How does a protein get a grip on a surface that mixes charged side chains, which are comfortable in water, with greasy ones, which tend to be buried? That is the problem at this site on a methionine adenosyltransferase from the spotted fever group, where an acidic helical stretch lies beside loops bearing aliphatic, aromatic and polar residues.

Here is the target sequence: MVFGYACNETDSFMPAPIYYAHLLMTRQVYLRKQNILSWLRPDAQSQVTLRYENNKPIAIDTVVLSTQHHPAIQQKDLIEAVMEEIIKQALPSNLLHKDTKYLINPTGRFL

Our binder is a nanobody, and it starts as: DVQLVESGGGLVQPGGSLRLSCAASGFLGDIKFMGWFRQAPGKEREFIGAILWAGDETNYAVSEKGRFTISRDNSKNTLYLQMNSLRPEDTAVYYCAALKSPYRPMEPEYYDYWGQGTLVTVSS

The two are predicted to dock like this:
């Protein structure tokens, strides 16, 4: 398994796990700046773990995404919006399996 | 369920101002956004703006920025739309709507509850 880490304060060309983590952060910025999800705040970070076979990515094993948000947004609503508007929109659907693990703000609220 | 009742529509001269109200009743605990839309004759329903119901964050359509203001009265569960510098092209039926989903408040098809609408006519 291979993982990549990104936050929305850094950017560079990178291996596939880091590239997918970067796509998540780019999507978070887009949604915030376009006022699609106005309750998002600037600070965010993500981590993507890929499963490889024959040097090719075959599945996303784990997605970790932490994002700063408005205090009025509860954890269950945060999870729904992040899944539907960030993760599913930014990552290739052929790599998102039913066994893919999603950890969204796993240490609690990020205000 | 949620019920929404708009009021405050009417006839106003160009350049005038009007304040619309939307009284919300019923169970509001699951509502994430309250929004204003309008529909002119022969046109599709147009997003004006929305407010995060538990907070004070607002989203406005770009074309309405600076002329319209959305606000709320927490003690009365009432949403307001203050409209200034009104033009004849602002003539429409104005709708209040409530959204249970925490995302895409600009998309009318996502909204769960709608008011009956209030007519605003801007004419000399």
């Amino acid at each position: 398994m291979v993982f990549g880490y990104a936050c929305n304060e850094t950017d560079s060309f990178m291996p596939a796990p880091i590239y997918y983590a970067h796509l998540l952060m780019t999507r978070q910025v887009y949604l915030r700046k376009q006022n699609i999800l106005s309750w998002l705040r600037p600070d965010a970070q993500s981590q993507v773990t890929l499963r490889y076979e024959n040097n090719k990515p075959i599945a996303i094993d784990t997605v970790v995404l932490s994002t700063q948000h408005h205090p009025a947004i509860q954890q269950k609503d945060l999870i729904e919006a992040v899944m539907e508007e960030i993760i599913k929109q930014a990552l290739p659907s052929n790599l998102l399996h039913k066994d893919t693990k999603y950890l969204i703000n796993p240490t609690g609220r990020f205000l | 369920d949620v019920q929404l009742v708009e009021s405050g529509g009417g006839l106003v001269q160009p350049g005038g101002s009007l304040r619309l109200s939307c009284a919300a009743s019923g169970f509001l605990g699951d509502i994430k956004f309250m929004g204003w839309f309008r529909q002119a004759p022969g046109k599709e329903r147009e997003f004006i703006g929305a407010i995060l119901w538990a907070g004070d964050e607002t989203n406005y359509a770009v074309s309405e920025k600076g002329r319209f203001t959305i606000s709320r009265d927490n003690s009365k569960n009432t949403l307001y739309l203050q409209m200034n510098s009104l033009r004849p092209e602002d003539t429409a039926v104005y709708y209040c709507a409530a959204l249970k989903s925490p995302y895409r408040p600009m998309e009318p098809e996502y909204y769960d509850y709608w008011g009956q609408g209030t007519l605003v006519t801007v004419s000399s």

Numbering runs sequentially along each chain, not by an antibody scheme. Each mutant is made from, and compared with, the best design so far, which we call the parent. All the structures and binding effects here are predictions, and they may be mistaken.

## Tyr103 to Asp

We begin in the binder's CDR3 loop, changing Tyr103 to Asp. The tyrosine rests against the target's Leu37, Glu80, Ala81, Glu84 and Glu85.

This mutant comes out far behind in the prediction, with no reliable placement on the target. Probably it pays twice, losing a broad ring and bringing negative charge up to the glutamates.

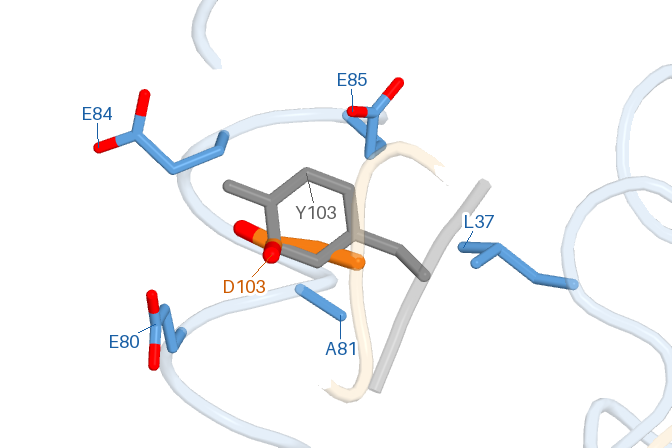
Tyr103 to Asp, with the old side chain gray, the new one orange, and target residues Leu37, Glu80, Ala81, Glu84 and Glu85 blue. Here and below, any dashes link polar atoms that lie close in one sampled model; some don't hold up in repeat predictions, and the text doesn't count them.

## Arg104 to Trp

Next door, we change Arg104 to Trp. The arginine forms a salt bridge with the target's Glu85, but also sits near the like charge of its Arg27.

The calculation disfavors the edit and leaves the binding geometry uncertain. Perhaps the bulky indole gives up the salt bridge without fitting well enough to replace it.

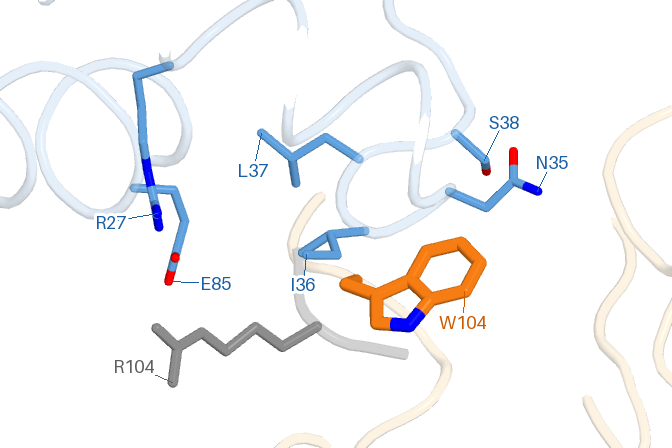
Arg104 to Trp, near target residues including Arg27, Ile36 and Glu85.

## Leu52 to Pro

Now take Leu52 to Pro, in CDR2. The leucine lies against the target's Trp39, His70 and Ile73.

In the prediction this mutant falls a long way behind, and its contacts cannot be trusted. Proline has less reach and no backbone NH, so it may both remove packing and distort the binder locally.

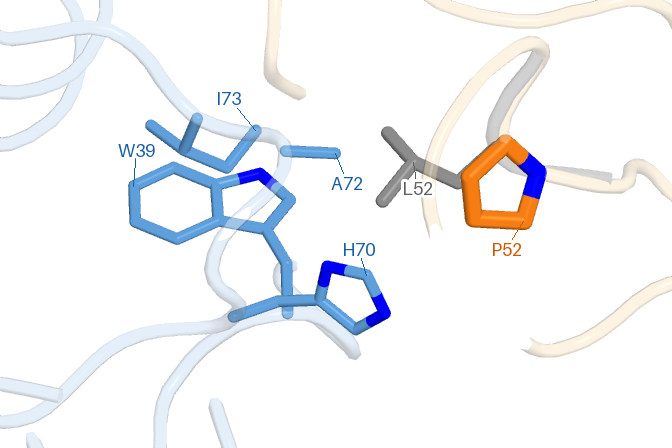
Leu52 to Pro, laid onto the parent's pose beside target Trp39, His70, Ala72 and Ile73.

## Ala54 to Tyr

What about Ala54 to Tyr? This small CDR2 residue only grazes the target's Ala72.

The mutant is disfavored by the calculation. No dependable structure shows why, though there may be too little room for a ring.

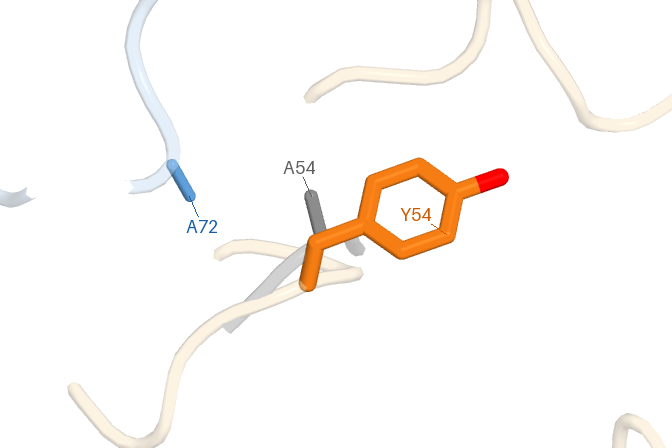
Ala54 to Tyr, beside target Ala72.

## Gly55 to Leu and Pro102 to Met

Here we combine Gly55 to Leu with Pro102 to Met. The CDR2 glycine brushes the target's His70 and Ala72. The CDR3 proline touches target Asp77 and Glu80, and its backbone hydrogen bonds to target Trp39.

The pair comes out behind in the prediction. With simultaneous edits and no clear bound arrangement, we cannot assign the blame.

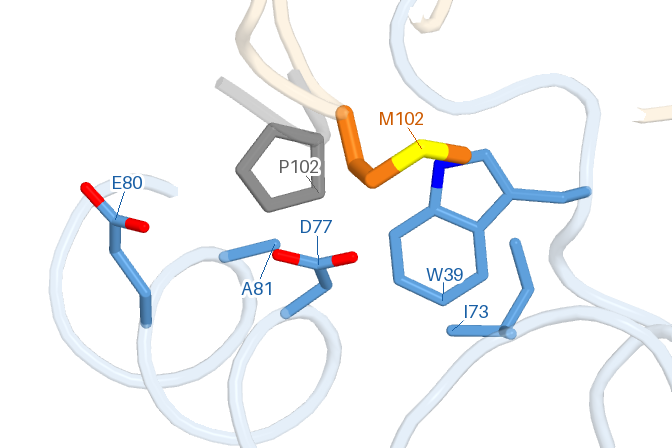
Pro102 to Met, among target Trp39, Ile73, Asp77, Glu80 and Ala81.

## Ser101 to Lys

Still working from the starting design, we change Ser101 to Lys in CDR3. The serine scarcely reaches the target's Glu80.

The calculation favors this mutant, and it becomes the parent. Lys101 forms a salt bridge with that glutamate, suggesting that a longer, positive side chain turns mere proximity into useful attraction.

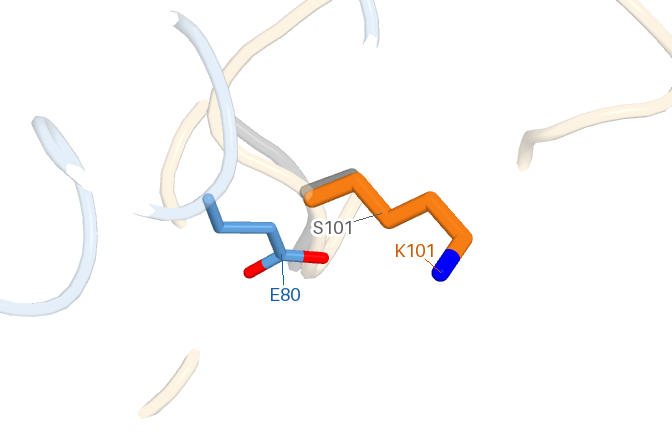
Ser101 to Lys, beside target Glu80.

## Asn59 to Tyr

Back in CDR2, the edit is Asn59 to Tyr. The asparagine touches the target's Asn35 and Ser38, hydrogen bonding to the serine.

The prediction is about level, so we keep the parent. Tyrosine leans on target Ser38 without the hydrogen bond, and its packing may roughly repay what is lost.

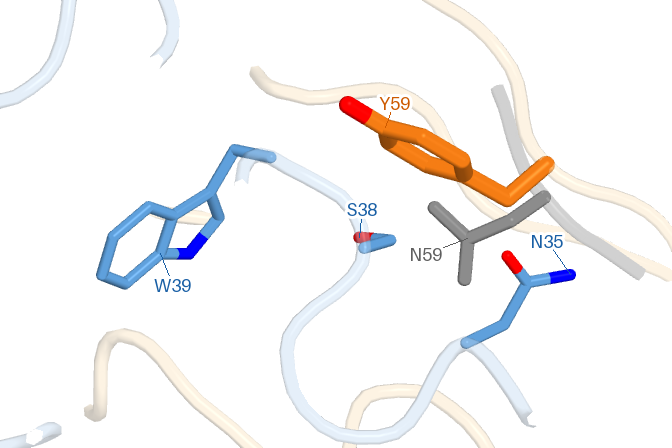
Asn59 to Tyr, with target Asn35, Ser38 and Trp39.

## Lys101 to Gly

Now we change Lys101 to Gly, at the residue that pairs with the target's Glu80.

This one comes out behind in the prediction. Glycine makes no lasting target contact, and the binder's Leu52 also loses touch with target Trp39. That fits the idea that the salt bridge contributes.

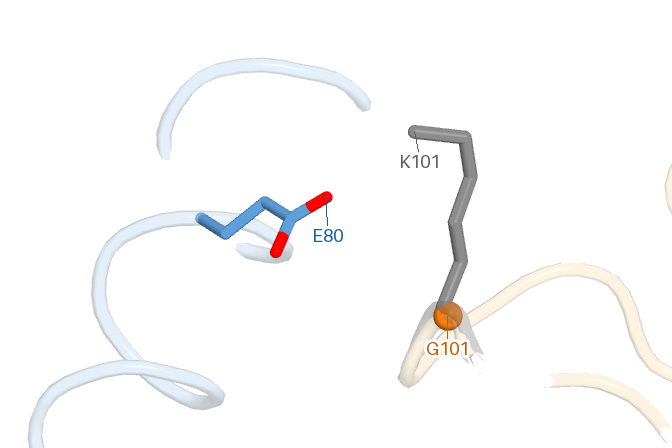
Lys101 to Gly, beside target Glu80.

## Lys101 to Pro

At the same position we try Lys101 to Pro, again starting from the salt bridge to target Glu80.

The calculation strongly disfavors it and finds no convincing way to seat the binder. Glycine lacks the charge too, so the larger penalty may reflect proline's constraint on the loop backbone.

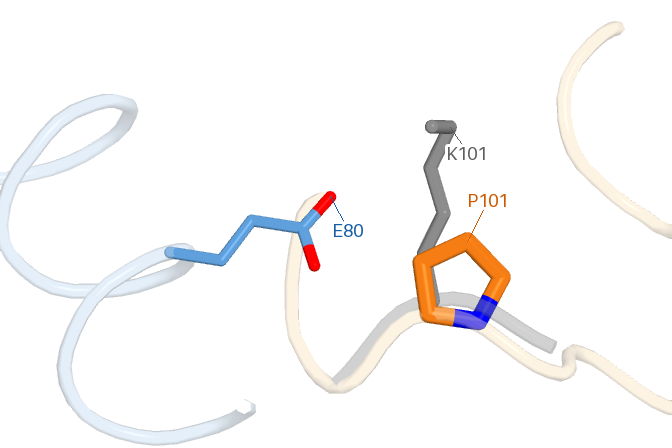
Lys101 to Pro, beside target Glu80.

## Arg104 to Tyr

Consider Arg104 to Tyr. In the current parent, the arginine lies against the target's Glu85 and pairs with its charge.

The mutant comes out ahead in the prediction, and we carry Tyr104 forward with Lys101. Tyrosine packs against target Ile36 and Glu85, hydrogen bonds to that glutamate, and makes a backbone-to-backbone hydrogen bond with that isoleucine. Elsewhere, binder Pro102 gains packing against target Trp39, while binder Asn59 loses its packing against target Ser38. Since tryptophan is disfavored here, aromatic character alone seems insufficient; tyrosine's smaller ring and hydroxyl may fit better.

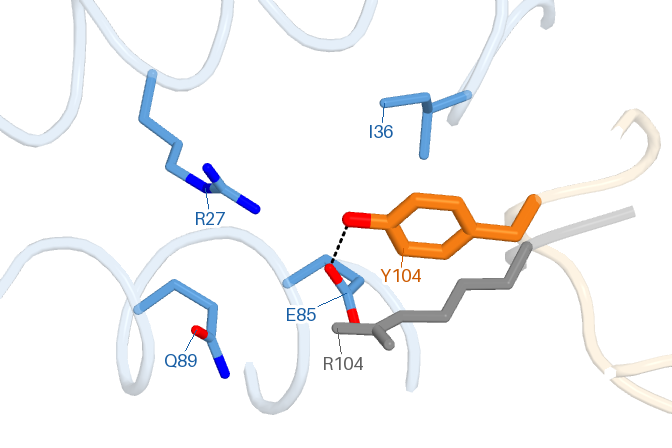
Arg104 to Tyr, with target Arg27, Ile36, Glu85 and Gln89.

## Pro102 to Leu

Next comes Pro102 to Leu. The proline now touches the target's Trp39, Asp77 and Glu80, with its backbone hydrogen bond to the tryptophan.

The calculation has no real preference, and the parent stays. Leucine keeps that bond and trades target Glu80 for Ile73. Meanwhile, the binder's Leu52 parts from target Trp39, its Tyr103 parts from target Glu80, and its Tyr104 loses the hydrogen bond to target Glu85. Gains and losses appear to cancel.

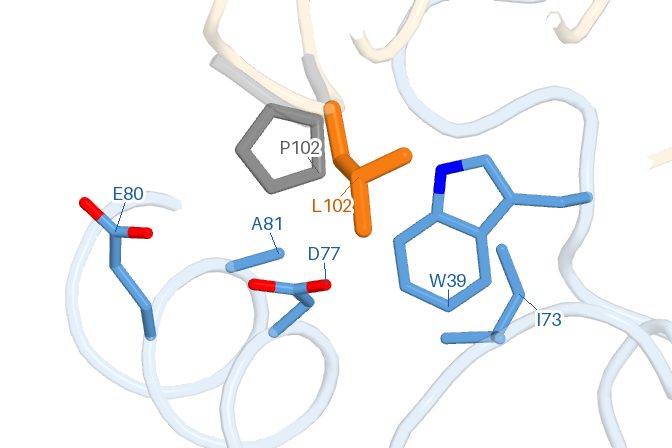
Pro102 to Leu, among target Trp39, Ile73, Asp77, Glu80 and Ala81.

## Phe33 to Met and Pro102 to Gly

This mutant joins Phe33 to Met, in CDR1, with Pro102 to Gly. Both old residues contact the target's Trp39, and the proline also meets its Asp77 and Glu80.

Together they land far behind in the prediction, with no trustworthy complex. Poorer packing around the tryptophan or a floppier CDR3 could be responsible, but we cannot separate the edits.

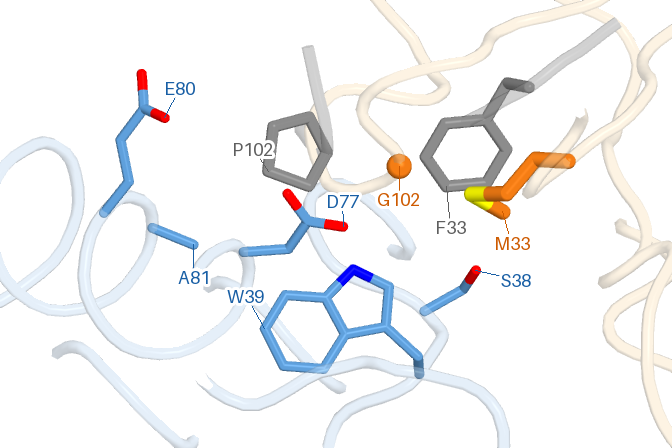
Phe33 to Met and Pro102 to Gly, near target residues including Trp39, Asp77 and Glu80.

## Glu57 to Arg and Tyr103 to Phe

Now we pair Glu57 to Arg with Tyr103 to Phe. The CDR2 glutamate forms a salt bridge with the target's Arg41 and touches its His70. The tyrosine covers target Leu37, Glu80, Ala81, Glu84 and Glu85.

The combination is heavily disfavored by the calculation, and its placement is unresolved. Arginine facing arginine is a plausible cause, although the missing hydroxyl could matter too.

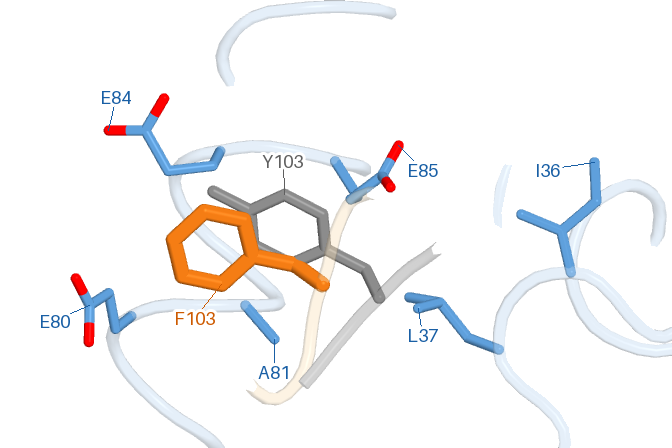
Tyr103 to Phe, near target residues including Leu37, Glu80, Glu84 and Glu85.

## Pro102 to Leu and Tyr103 to Trp

Here Pro102 to Leu comes with Tyr103 to Trp. The proline meets target Trp39, Asp77 and Glu80, while the tyrosine spans target Leu37 and the acidic helix.

The calculation favors this mutant, so both edits enter the parent. Leu102 touches target Trp39, Ile73 and Asp77 and keeps the backbone hydrogen bond. Trp103 lies across target Glu80, Ala81, Glu84 and Glu85, although binder Tyr104 loses its hydrogen bond to that last glutamate. Leucine alone makes little difference, which points to tryptophan, at least alongside leucine. Its broader ring may cover the helix better.

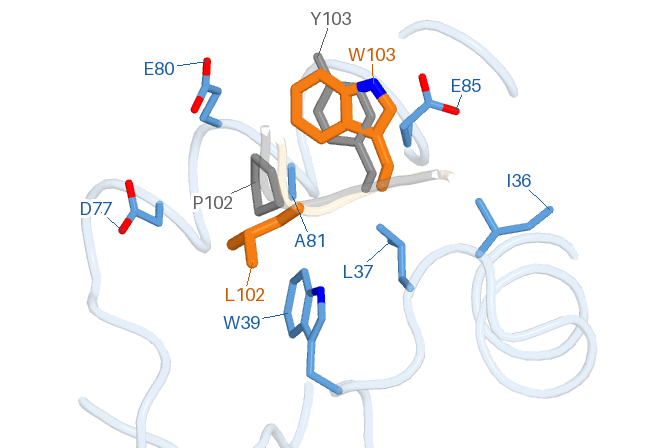
Pro102 to Leu and Tyr103 to Trp, near target residues including Trp39, Asp77, Glu80, Ala81 and Glu85.

## Phe33 to Asp

Over in CDR1, we change Phe33 to Asp. The phenyl ring sits against the target's Trp39.

The prediction puts this mutant far behind. Aspartate holds no stable contact with the target, and a short, charged group is presumably a poor substitute for aromatic packing.

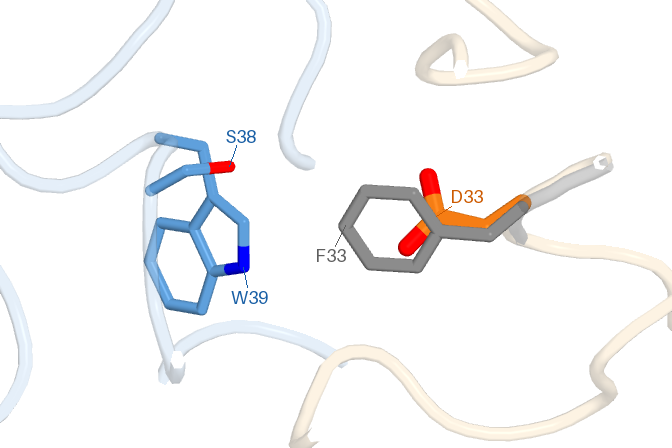
Phe33 to Asp, beside target Ser38 and Trp39.

## Trp103 to Ile

Returning to CDR3, we change Trp103 to Ile. The indole rests on the target's Glu80, Ala81, Glu84 and Glu85.

By a wide margin, the calculation disfavors it. Isoleucine reaches only target Leu37 and Glu85. Binder Lys101 also loses its salt bridge to target Glu80, and binder Pro105 comes away from target Ile36. A large, flat ring may therefore both cover the helix and position the surrounding loop.

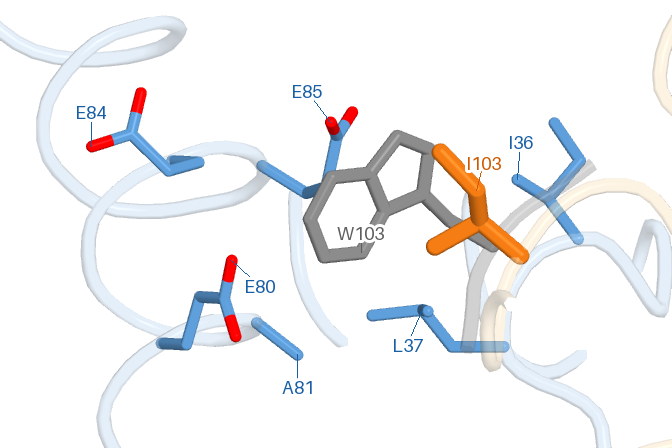
Trp103 to Ile, with target Ile36, Leu37, Glu80, Ala81, Glu84 and Glu85.

## What this target asks for

The best design carries Ser101 to Lys, Pro102 to Leu, Tyr103 to Trp and Arg104 to Tyr. It comes out far ahead of the start in the prediction, with a confidently modelled interface.

Its sequence is: DVQLVESGGGLVQPGGSLRLSCAASGFLGDIKFMGWFRQAPGKEREFIGAILWAGDETNYAVSEKGRFTISRDNSKNTLYLQMNSLRPEDTAVYYCAALKKLWYPMEPEYYDYWGQGTLVTVSS

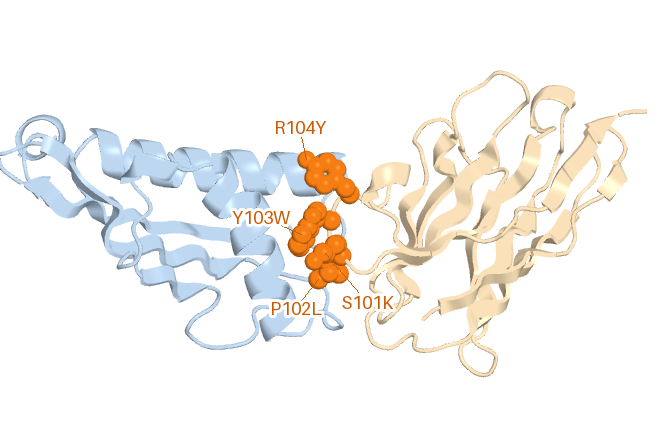
The whole final complex, with the target pale blue, the binder pale orange, and side chains that differ from the start as orange spheres.

So what do the predictions favor? In CDR3, they favor a long, positive side chain at 101 facing target Glu80, a broad aromatic at 103 across the helix, and tyrosine at 104 beside target Ile36. Position 102 accepts proline or leucine, each keeping the backbone hydrogen bond to target Trp39.

Beyond that loop, they favor keeping the binder's hydrophobic Phe33 against target Trp39, and its Leu52 against target His70 and Ile73. The best model also retains salt bridges from binder Lys32 to target Asp77 and from binder Glu57 to target Arg41, though neither is tested alone.

The calculation disfavors aspartate at binder positions 33 and 103, proline at 52 and 101, glycine at 101, isoleucine at 103, tyrosine at 54 and tryptophan at 104. The preferred binder, as modelled, meets the acidic helix with lysines and a flat ring, and the neighboring loops largely with hydrophobic side chains.